The target is a pimeloyl-ACP methyl ester carboxylesterase from Actinomycetota.

Target sequence, possibly a single domain of the protein: MTQGAYAAVNGIDLYYEIHGAEHPGPPLIMLHGGAYTFHLSFGAVLGSLSAERKVIGVELQGHGHTADSDRPFTIRQCAEDVITLLDQLNIDQADFFGFSLGGLTATEVAVRAPERVRRLVLAASHFGRTRSVAYYSEITDVQLDSPRMPTEEQGAAMIRAYTEVAPNPDGFYEFVPKAQSEVHDFEGWSNEQLARLTMPILIIIGDTDFVRLEHAVDMKQSVPNAQLAILPGTTHLEVIRPDLVLPMVSAFLAQ

Starting nanobody, numbered sequentially along the chain: QVQLVESGGALVQPGGSLRLSCAASGFISRFSINRWYRQAPGKEREWVAGINHVTNYKSYEDSVEGRFTISRDDARNTVYLQMNSLKPEDTAVYYCTKEELDFSTWKVTEYWGQGTQVTVSS

Modelled complex:
């Protein structure tokens, strides 16, 4: 197993892992989903991706090995932490692969520091509450035993993964509301900001995600250089499926 | 809704032992953590111990570690706090709590018992 490292960034000790360090070229920065660890989000694709290129997995404030702090948990702050990490690692530019919360973080990096982002992959993410096409319908998608929502076993896996590595193993229940609130209530970016994202973007969403397909179409149309993949029979938490995602992401990032 | 009832508080001599019980009723989620808190007269409530229902991970405040043990009995929906080597400073009202996560809403609901008095007197 590769041991991780910590970087002192913006008042926290940010955990990261480097895989495939021998490979030349820009690294792939991989950013996990809310309530997830890096390995829980990307474990199924990490071996294949790092066999061909350098990968840096990051655990954001309050997730996995990275302790929470009194500092507010915000998408903006998460992006500033990632940018500071890039500076400390002497990485001028990278590819990004963000899942859900990690997609919001990667997009914020691209908005704040577009020169640092070569190509951007967004899986099961959204562009926030201020879009005219709503990303989430609480009435239609969550009122019942919805197949769009986490299963009991998926929930247990989140808690186990957190407890195994977190500095405060009891902290999951105190932390999850912060992360969920920030992701759910995230306002997004203006049309002007999105129009400036000229780097190539690949948007991936499952057809059974609780993020609406209409919103994913709006995301594609709001940035100048995007492709959209809708995965059949795929929920939010299942989006990082190797059989479909590896060929798409590998081809996209090879250009 | 979850209801929590503590029992087992008593008057004991220093060095003695007690076992507190926290019985839960109603709809009970496995996605939860039970905690014990205590509040001495004139002081703020302080955390004592916790147990995670998913992982069975247990944690203790420094001043009670090695003396207190938290455990659970799933068949009875009950969490216990075994308190050994009791000291006068352990005198307090002891509260049981449960925090439950609802994955459909990502909301955590916190439940509190009414407390049980532990008195350690010379």
């Amino acid at each position: 197993m590769t041991q991780g490292a910590y970087a002192a960034v913006n008042g926290i000790d940010l955990y990261y892992e480097i895989h495939g360090a021998e490979h030349p070229g820009p690294p792939l920065i991989m950013l996990h989903g809310g309530a997830y660890t890096f390995h829980l989000s990307f474990g199924a694709v990490l071996g294949s991706l790092s066999a061909e290129r350098k990968v840096i997995g990051v655990e954001l404030q309050g997730h996995g090995h990275t302790a929470d702090s009194d500092r507010p948990f915000t998408i903006r702050q998460c992006a500033e932490d990632v940018i500071t990490l890039l500076d400390q690692l002497n990485i001028d530019q990278a590819d990004f692969f963000g899942f859900s919360l990690g997609g919001l973080t990667a997009t914020e990096v691209a908005v704040r520091a577009p020169e640092r982002v070569r190509r951007l992959v967004l899986a099961a993410s959204h562009f926030g509450r201020t879009r005219s096409v709503a990303y989430y319908s609480e009435i239609t998608d969550v009122q019942l035993d919805s197949p769009r929502m986490p299963t009991e076993e998926q929930g247990a896996a989140m808690i186990r993964a957190y407890t195994e590595v977190a500095p405060n193993p009891d902290g999951f229940y105190e932390f999850v509301p912060k992360a969920q609130s920030e992701v759910h209530d995230f306002e997004g970016w203006s049309n002007e900001q999105l129009a400036r994202l000229t780097m190539p973007i690949l948007i991936i969403i499952g057809d059974t995600d609780f993020v609406r397909l209409e919103h994913a179409v709006d995301m594609k149309q709001s940035v100048p250089n995007a492709q959209l993949a809708i995965l059949p029979g795929t929920t939010h938490l299942e989006v990082i499926r190797p059989d479909l995602v590896l060929p798409m992401v590998s081809a996209f990032l090879a250009q | 809704q979850v209801q929590l009832v503590e029992s087992g508080g008593a008057l004991v001599q220093p060095g003695g032992s007690l076992r507190l019980s926290c019985a839960a009723s109603g709809f009970i989620s496995r996605f939860s953590i039970n905690r014990w808190y205590r509040q001495a007269p004139g002081k703020e409530r302080e955390w004592v111990a916790g147990i995670n229902h998913v992982t069975n991970y247990k944690s203790y405040e420094d001043s009670v570690e090695g003396r207190f043990t938290i455990s659970r009995d799933d068949a009875r929906n009950t969490v216990y706090l075994q308190m050994n080597s009791l000291k006068p400073e352990d005198t307090a009202v002891y509260y049981c709590t449960k925090e439950e996560l609802d994955f459909s809403t990502w909301k955590v609901t916190e439940y509190w018992g009414q407390g049980t008095q532990v008195t350690v007197s010379s």

All structures and binding effects described here come from computation, not from measurement.

The first variant combines p.Ser32Phe in the binder's CDR1 with p.Val54Tyr in CDR2, and is predicted to bind far more weakly than the starting design. Ser32 originally makes a backbone hydrogen bond to target Tyr173, while Val54 rests against target Ala156 and Ile159. The variant cannot be placed reliably on the target, so its contacts are unknown. Crowding by the larger rings is plausible, but neither substitution can be blamed individually. The starting sequence remains the working design.

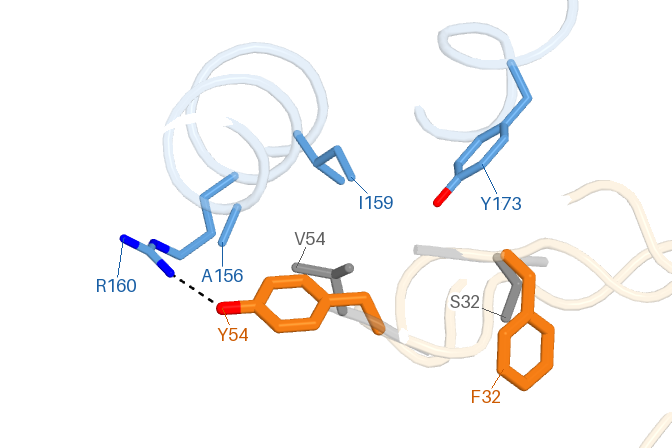
Substitutions p.Ser32Phe and p.Val54Tyr, with old side chains in gray, new ones in orange, and target Ala156, Ile159, Arg160 and Tyr173 in blue. Each close-up shows one of several predicted models, with close polar atoms joined by dashes; the text follows the consensus of the predictions, so the two can differ.

With p.Phe31Leu in CDR1, the modelled interface improves. Leucine lies against the same target residues as phenylalanine did: Glu152, Gly155, Ala156 and Ile159. Elsewhere, binder Trp106 gains contact with target Pro150. The smaller, more flexible side chain may fit this helical surface more comfortably while keeping it covered. Leu31 enters the working design.

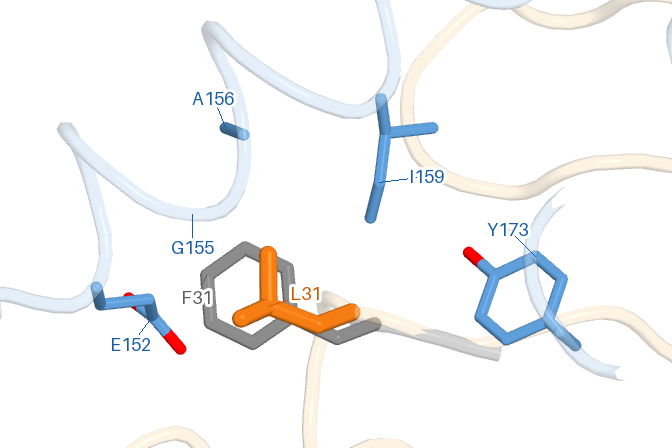
Substitution p.Phe31Leu beside target Glu152, Gly155, Ala156, Ile159 and Tyr173.

The CDR2 substitution p.Thr55Tyr is expected to reduce affinity sharply. Threonine sits against target Arg160 and Thr163, whereas the tyrosine variant yields no dependable binding geometry. A site that accommodates a short side chain may lack room for a phenol ring. Thr55 stays.

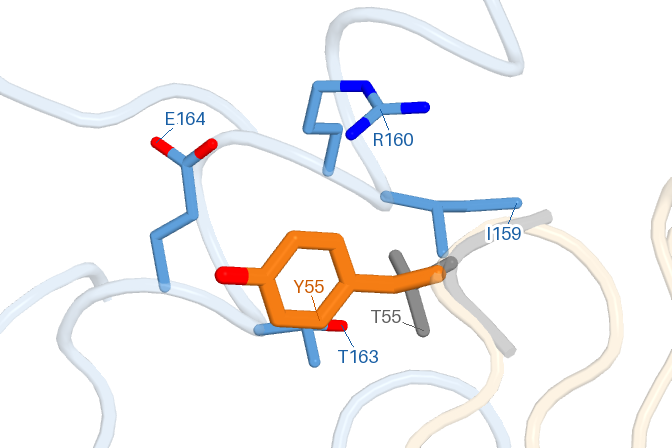
Substitution p.Thr55Tyr with target Ile159, Arg160, Thr163 and Glu164.

In CDR1, p.Arg30Asn leaves predicted binding about the same. Arginine forms a salt bridge with target Glu153 but also lies near the like charge of target Arg160. Asparagine gives up both and hydrogen-bonds to target Glu152, while packing against target Tyr173 passes from binder Leu101 to Glu99. These gains and losses may roughly cancel, and the working design keeps Arg30.

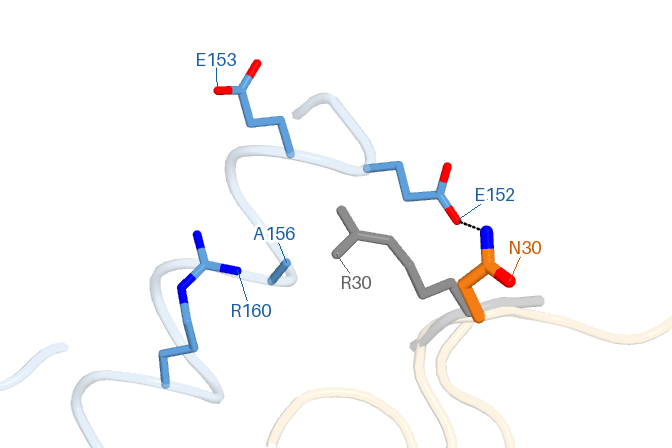
Substitution p.Arg30Asn near target Glu152, Glu153, Ala156 and Arg160.

The variant carrying p.Glu99Asn in CDR3 is predicted to bind more tightly. Neither side chain makes much direct contact: glutamate grazes target Tyr173, and asparagine grazes both Tyr173 and Glu174. Binder Arg35, however, gains a salt bridge with target Glu174, although binder Leu101 loosens its contact with Tyr173. A reasonable inference is that removing a negative charge beside an acidic part of the target relieves repulsion and favors the neighboring ion pair. Asn99 is carried forward.

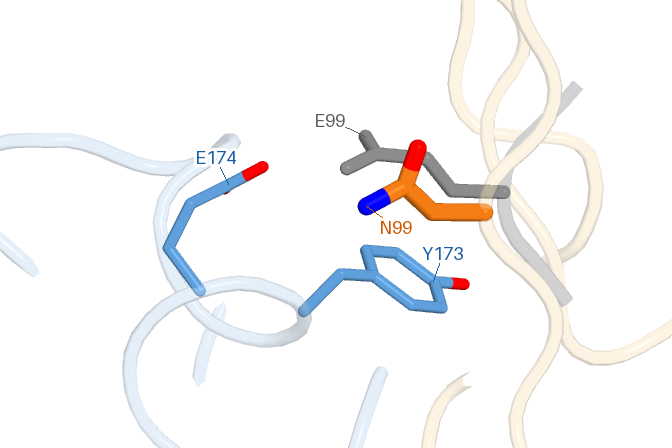
Substitution p.Glu99Asn beside target Tyr173 and Glu174.

On introducing p.Leu101Gly in CDR3, the modelled interface deteriorates markedly. Leucine lightly touches target Ile159, Phe172, Tyr173 and Val176, of which glycine still brushes only Tyr173. Other contacts rearrange: binder Phe103 shifts from target Thr151 and Glu152 to Pro150, binder Leu31 gains a backbone hydrogen bond to target Tyr173, and binder Arg35 gains a salt bridge with target Asp170. Leucine may fill a hydrophobic space that matters more than its light contacts suggest, and glycine may also make the loop too flexible. Leu101 is retained.

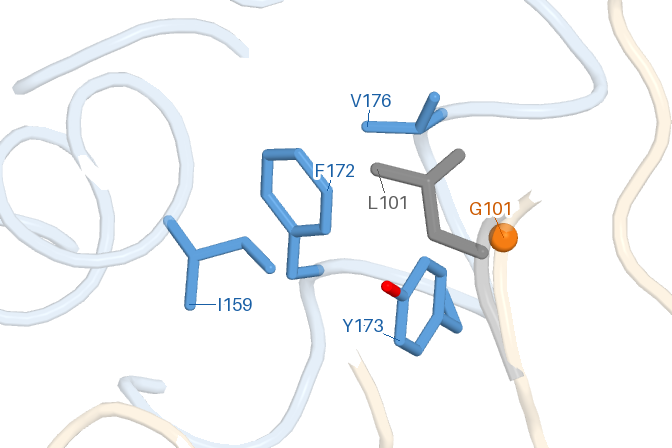
Substitution p.Leu101Gly among target Ile159, Phe172, Tyr173 and Val176.

The CDR1 variant p.Leu31Ile is expected to be a much weaker binder. Isoleucine keeps leucine's contacts with target Glu152 and Ala156 but loses Gly155 and Ile159. In the binder's CDR3, Phe103 moves from target Thr151 and Glu152 to Gly155, while Leu101 and Trp106 pick up target Tyr173 and Ala35, respectively. Because leucine and isoleucine are isomers, shape is the likely cause: branching next to the backbone may keep the side chain from lying along the target helix. The working design keeps Leu31.

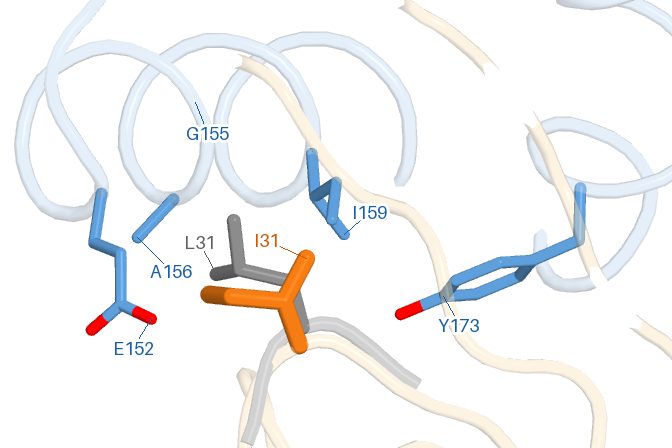
Substitution p.Leu31Ile with target Glu152, Gly155, Ala156, Ile159 and Tyr173.

In CDR3, p.Phe103Tyr is predicted to be harmless but to bring no gain. Either ring rests on target Thr151 and Glu152, and the added hydroxyl finds no new partner on the target. The substitution is not adopted.

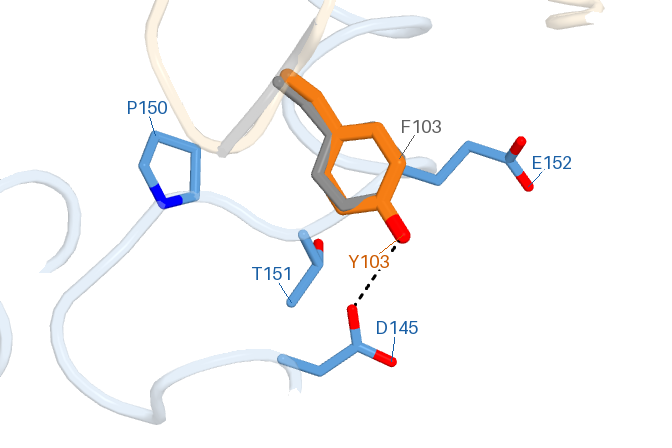
Substitution p.Phe103Tyr near target Asp145, Pro150, Thr151 and Glu152.

Together, p.Asn52Asp in CDR2 and p.Phe103Leu in CDR3 are expected to enhance affinity. Asn52 only skims target Ile159, Thr163, Asp170 and Tyr173, whereas Asp52 lies against Tyr173 and hydrogen-bonds to it. A carboxylate is a good acceptor for a tyrosine hydroxyl, which may explain the closer engagement. Leu103 trades the ring's contacts with target Thr151 and Glu152 for Pro150 and Gly155, a surface suited to an aliphatic group. In addition, binder Thr55 gains contact with target Ile159, and binder Arg30 is no longer close to target Arg160. The benefit cannot be assigned to either substitution alone, and both join the working design.

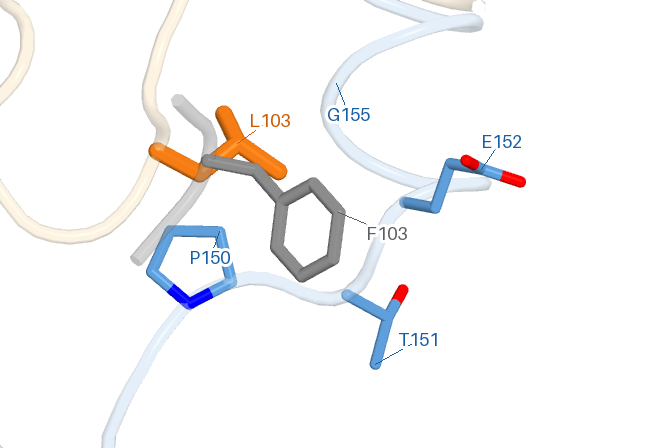
Substitution p.Phe103Leu beside target Pro150, Thr151, Glu152 and Gly155.

Predicted affinity is essentially unchanged by p.Arg30Ile in CDR1. Isoleucine settles against target Glu152, which arginine now scarcely reaches, but binder Trp106 loses its contact with target Val176. With charged, polar and hydrophobic residues all faring alike, position 30 appears permissive. Arg30 remains.

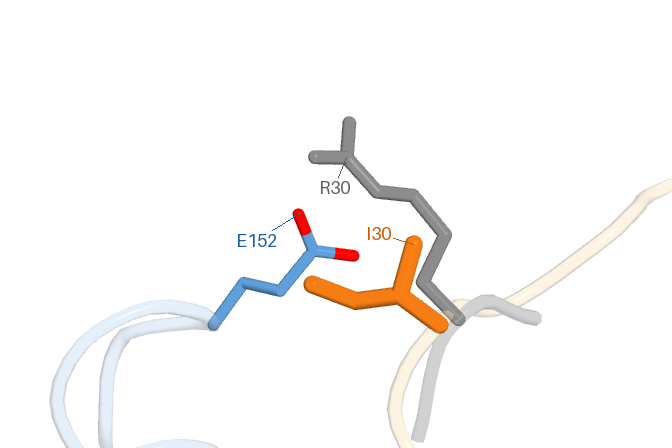
Substitution p.Arg30Ile next to target Glu152.

A variant pairing p.Ile33Tyr in CDR1 with p.Thr105His in CDR3 is predicted to bind much more weakly. Tyr33 preserves isoleucine's packing against target Asp170 and Tyr173 and adds a hydrogen bond to Asp170. His105 reaches target Val142, where threonine had no lasting contact. Yet binder Asp52 loses both its hydrogen bond and its packing with target Tyr173, and binder Thr55 parts from target Ile159. The new contacts seem to come at the expense of more valuable ones in CDR2, perhaps through crowding by Tyr33, though the two substitutions are not tested separately. Neither is kept.

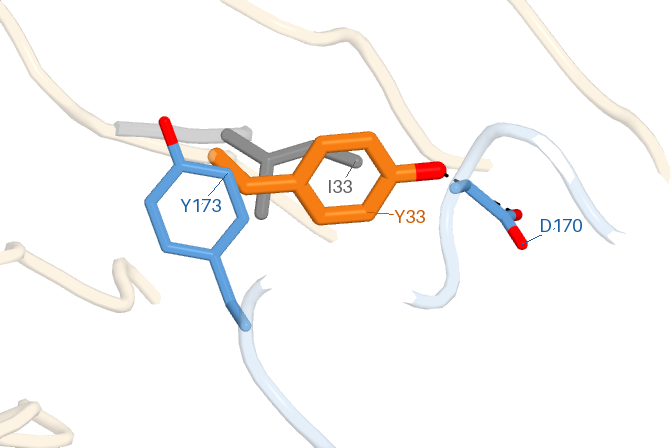
Substitution p.Ile33Tyr with target Asp170 and Tyr173.

With p.Ser104Ile in CDR3, the modelled interface is neither better nor worse. Serine makes only glancing contact with target Tyr136 and Met149, while isoleucine leans on target Leu144. This hydrophobic contact may be too peripheral to matter, and the working design retains Ser104.

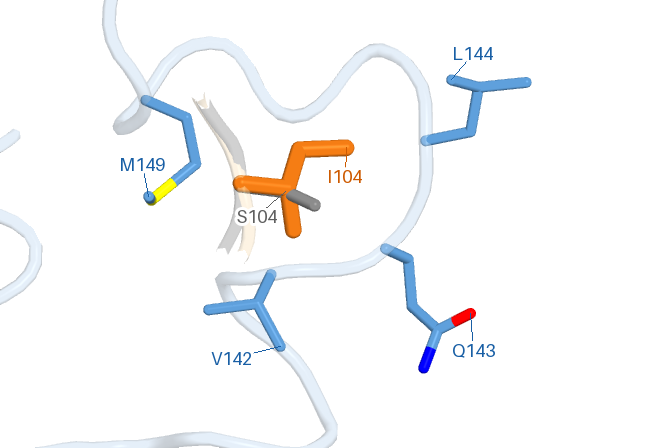
Substitution p.Ser104Ile near target Val142, Gln143, Leu144 and Met149.

The adjacent CDR1 substitutions p.Ser32Tyr and p.Ile33Phe are jointly predicted to be harmful. Position 32 loses its backbone hydrogen bond to target Tyr173 and hardly meets that residue. Phe33 still lies against Tyr173 but lacks isoleucine's contact with target Asp170. Binder Arg35 also loses its hydrogen bond to the Asp170 backbone, and binder Val108 leaves target Pro177, although binder Trp106 gains target Ala35. The added bulk may pry this region apart, with each substitution's share unknown. Ser32 and Ile33 stay.

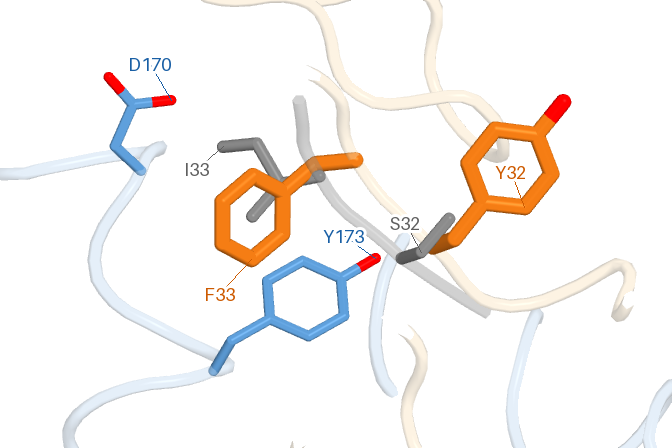
Substitutions p.Ser32Tyr and p.Ile33Phe beside target Asp170 and Tyr173.

The CDR3 variant p.Asn99Trp is expected to bind about as well as the working design. Tryptophan spreads against target Tyr173 and Glu174, which asparagine merely brushes. That two such different neutral residues perform alike supports the inference that losing the negative charge matters more here than adding contact. Asn99 is kept.

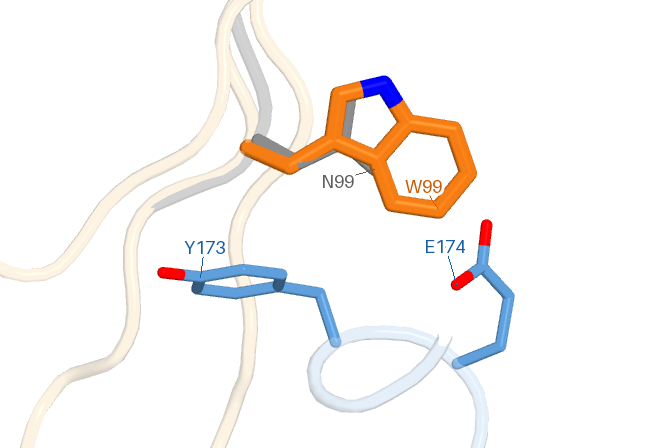
Substitution p.Asn99Trp with target Tyr173 and Glu174.

The best design overall carries p.Phe31Leu, p.Asn52Asp, p.Glu99Asn and p.Phe103Leu. It is predicted to bind far more tightly than the starting nanobody, and its interface is modelled with confidence.

Final sequence: QVQLVESGGALVQPGGSLRLSCAASGFISRLSINRWYRQAPGKEREWVAGIDHVTNYKSYEDSVEGRFTISRDDARNTVYLQMNSLKPEDTAVYYCTKNELDLSTWKVTEYWGQGTQVTVSS

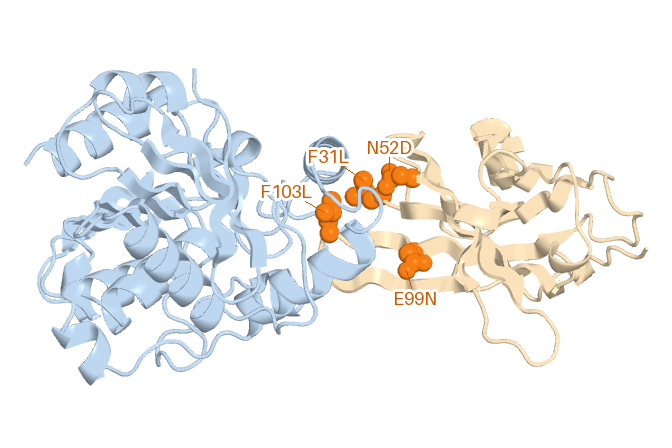
The whole final complex, with the target in pale blue, the binder in pale orange and the side chains that differ from the start as orange spheres.

The predictions favor a binder that fits closely around target Tyr173 and along the helical face from Glu152 to Thr163. Around Tyr173, the binder supplies hydrogen bonds from Ser32 and Asp52 and aliphatic packing from Ile33, Leu101 and Val108. Along the helix, leucine is the preferred residue tried at binder position 31, accompanied by compact Val54 and Thr55. Binder Leu103, favored in combination with Asp52, covers target Pro150 and Gly155. The target's acidic Asp170 and Glu174 are met by binder Arg35 and Ser59, with a neutral residue preferred over glutamate at position 99. Binder Tyr57 and Trp106 add broad aromatic contacts, although no variant tests them.

The predictions disfavor isoleucine at binder position 31, tyrosine at 55 and glycine at 101. Aromatic residues at 32, 33 and 54 also warrant caution, though that evidence comes only from paired substitutions. Positions 30 and 104 tolerate the changes tried without benefiting from them. On this target, matching shape and charge while preserving the contacts around Tyr173 is expected to do more for affinity than adding bulk.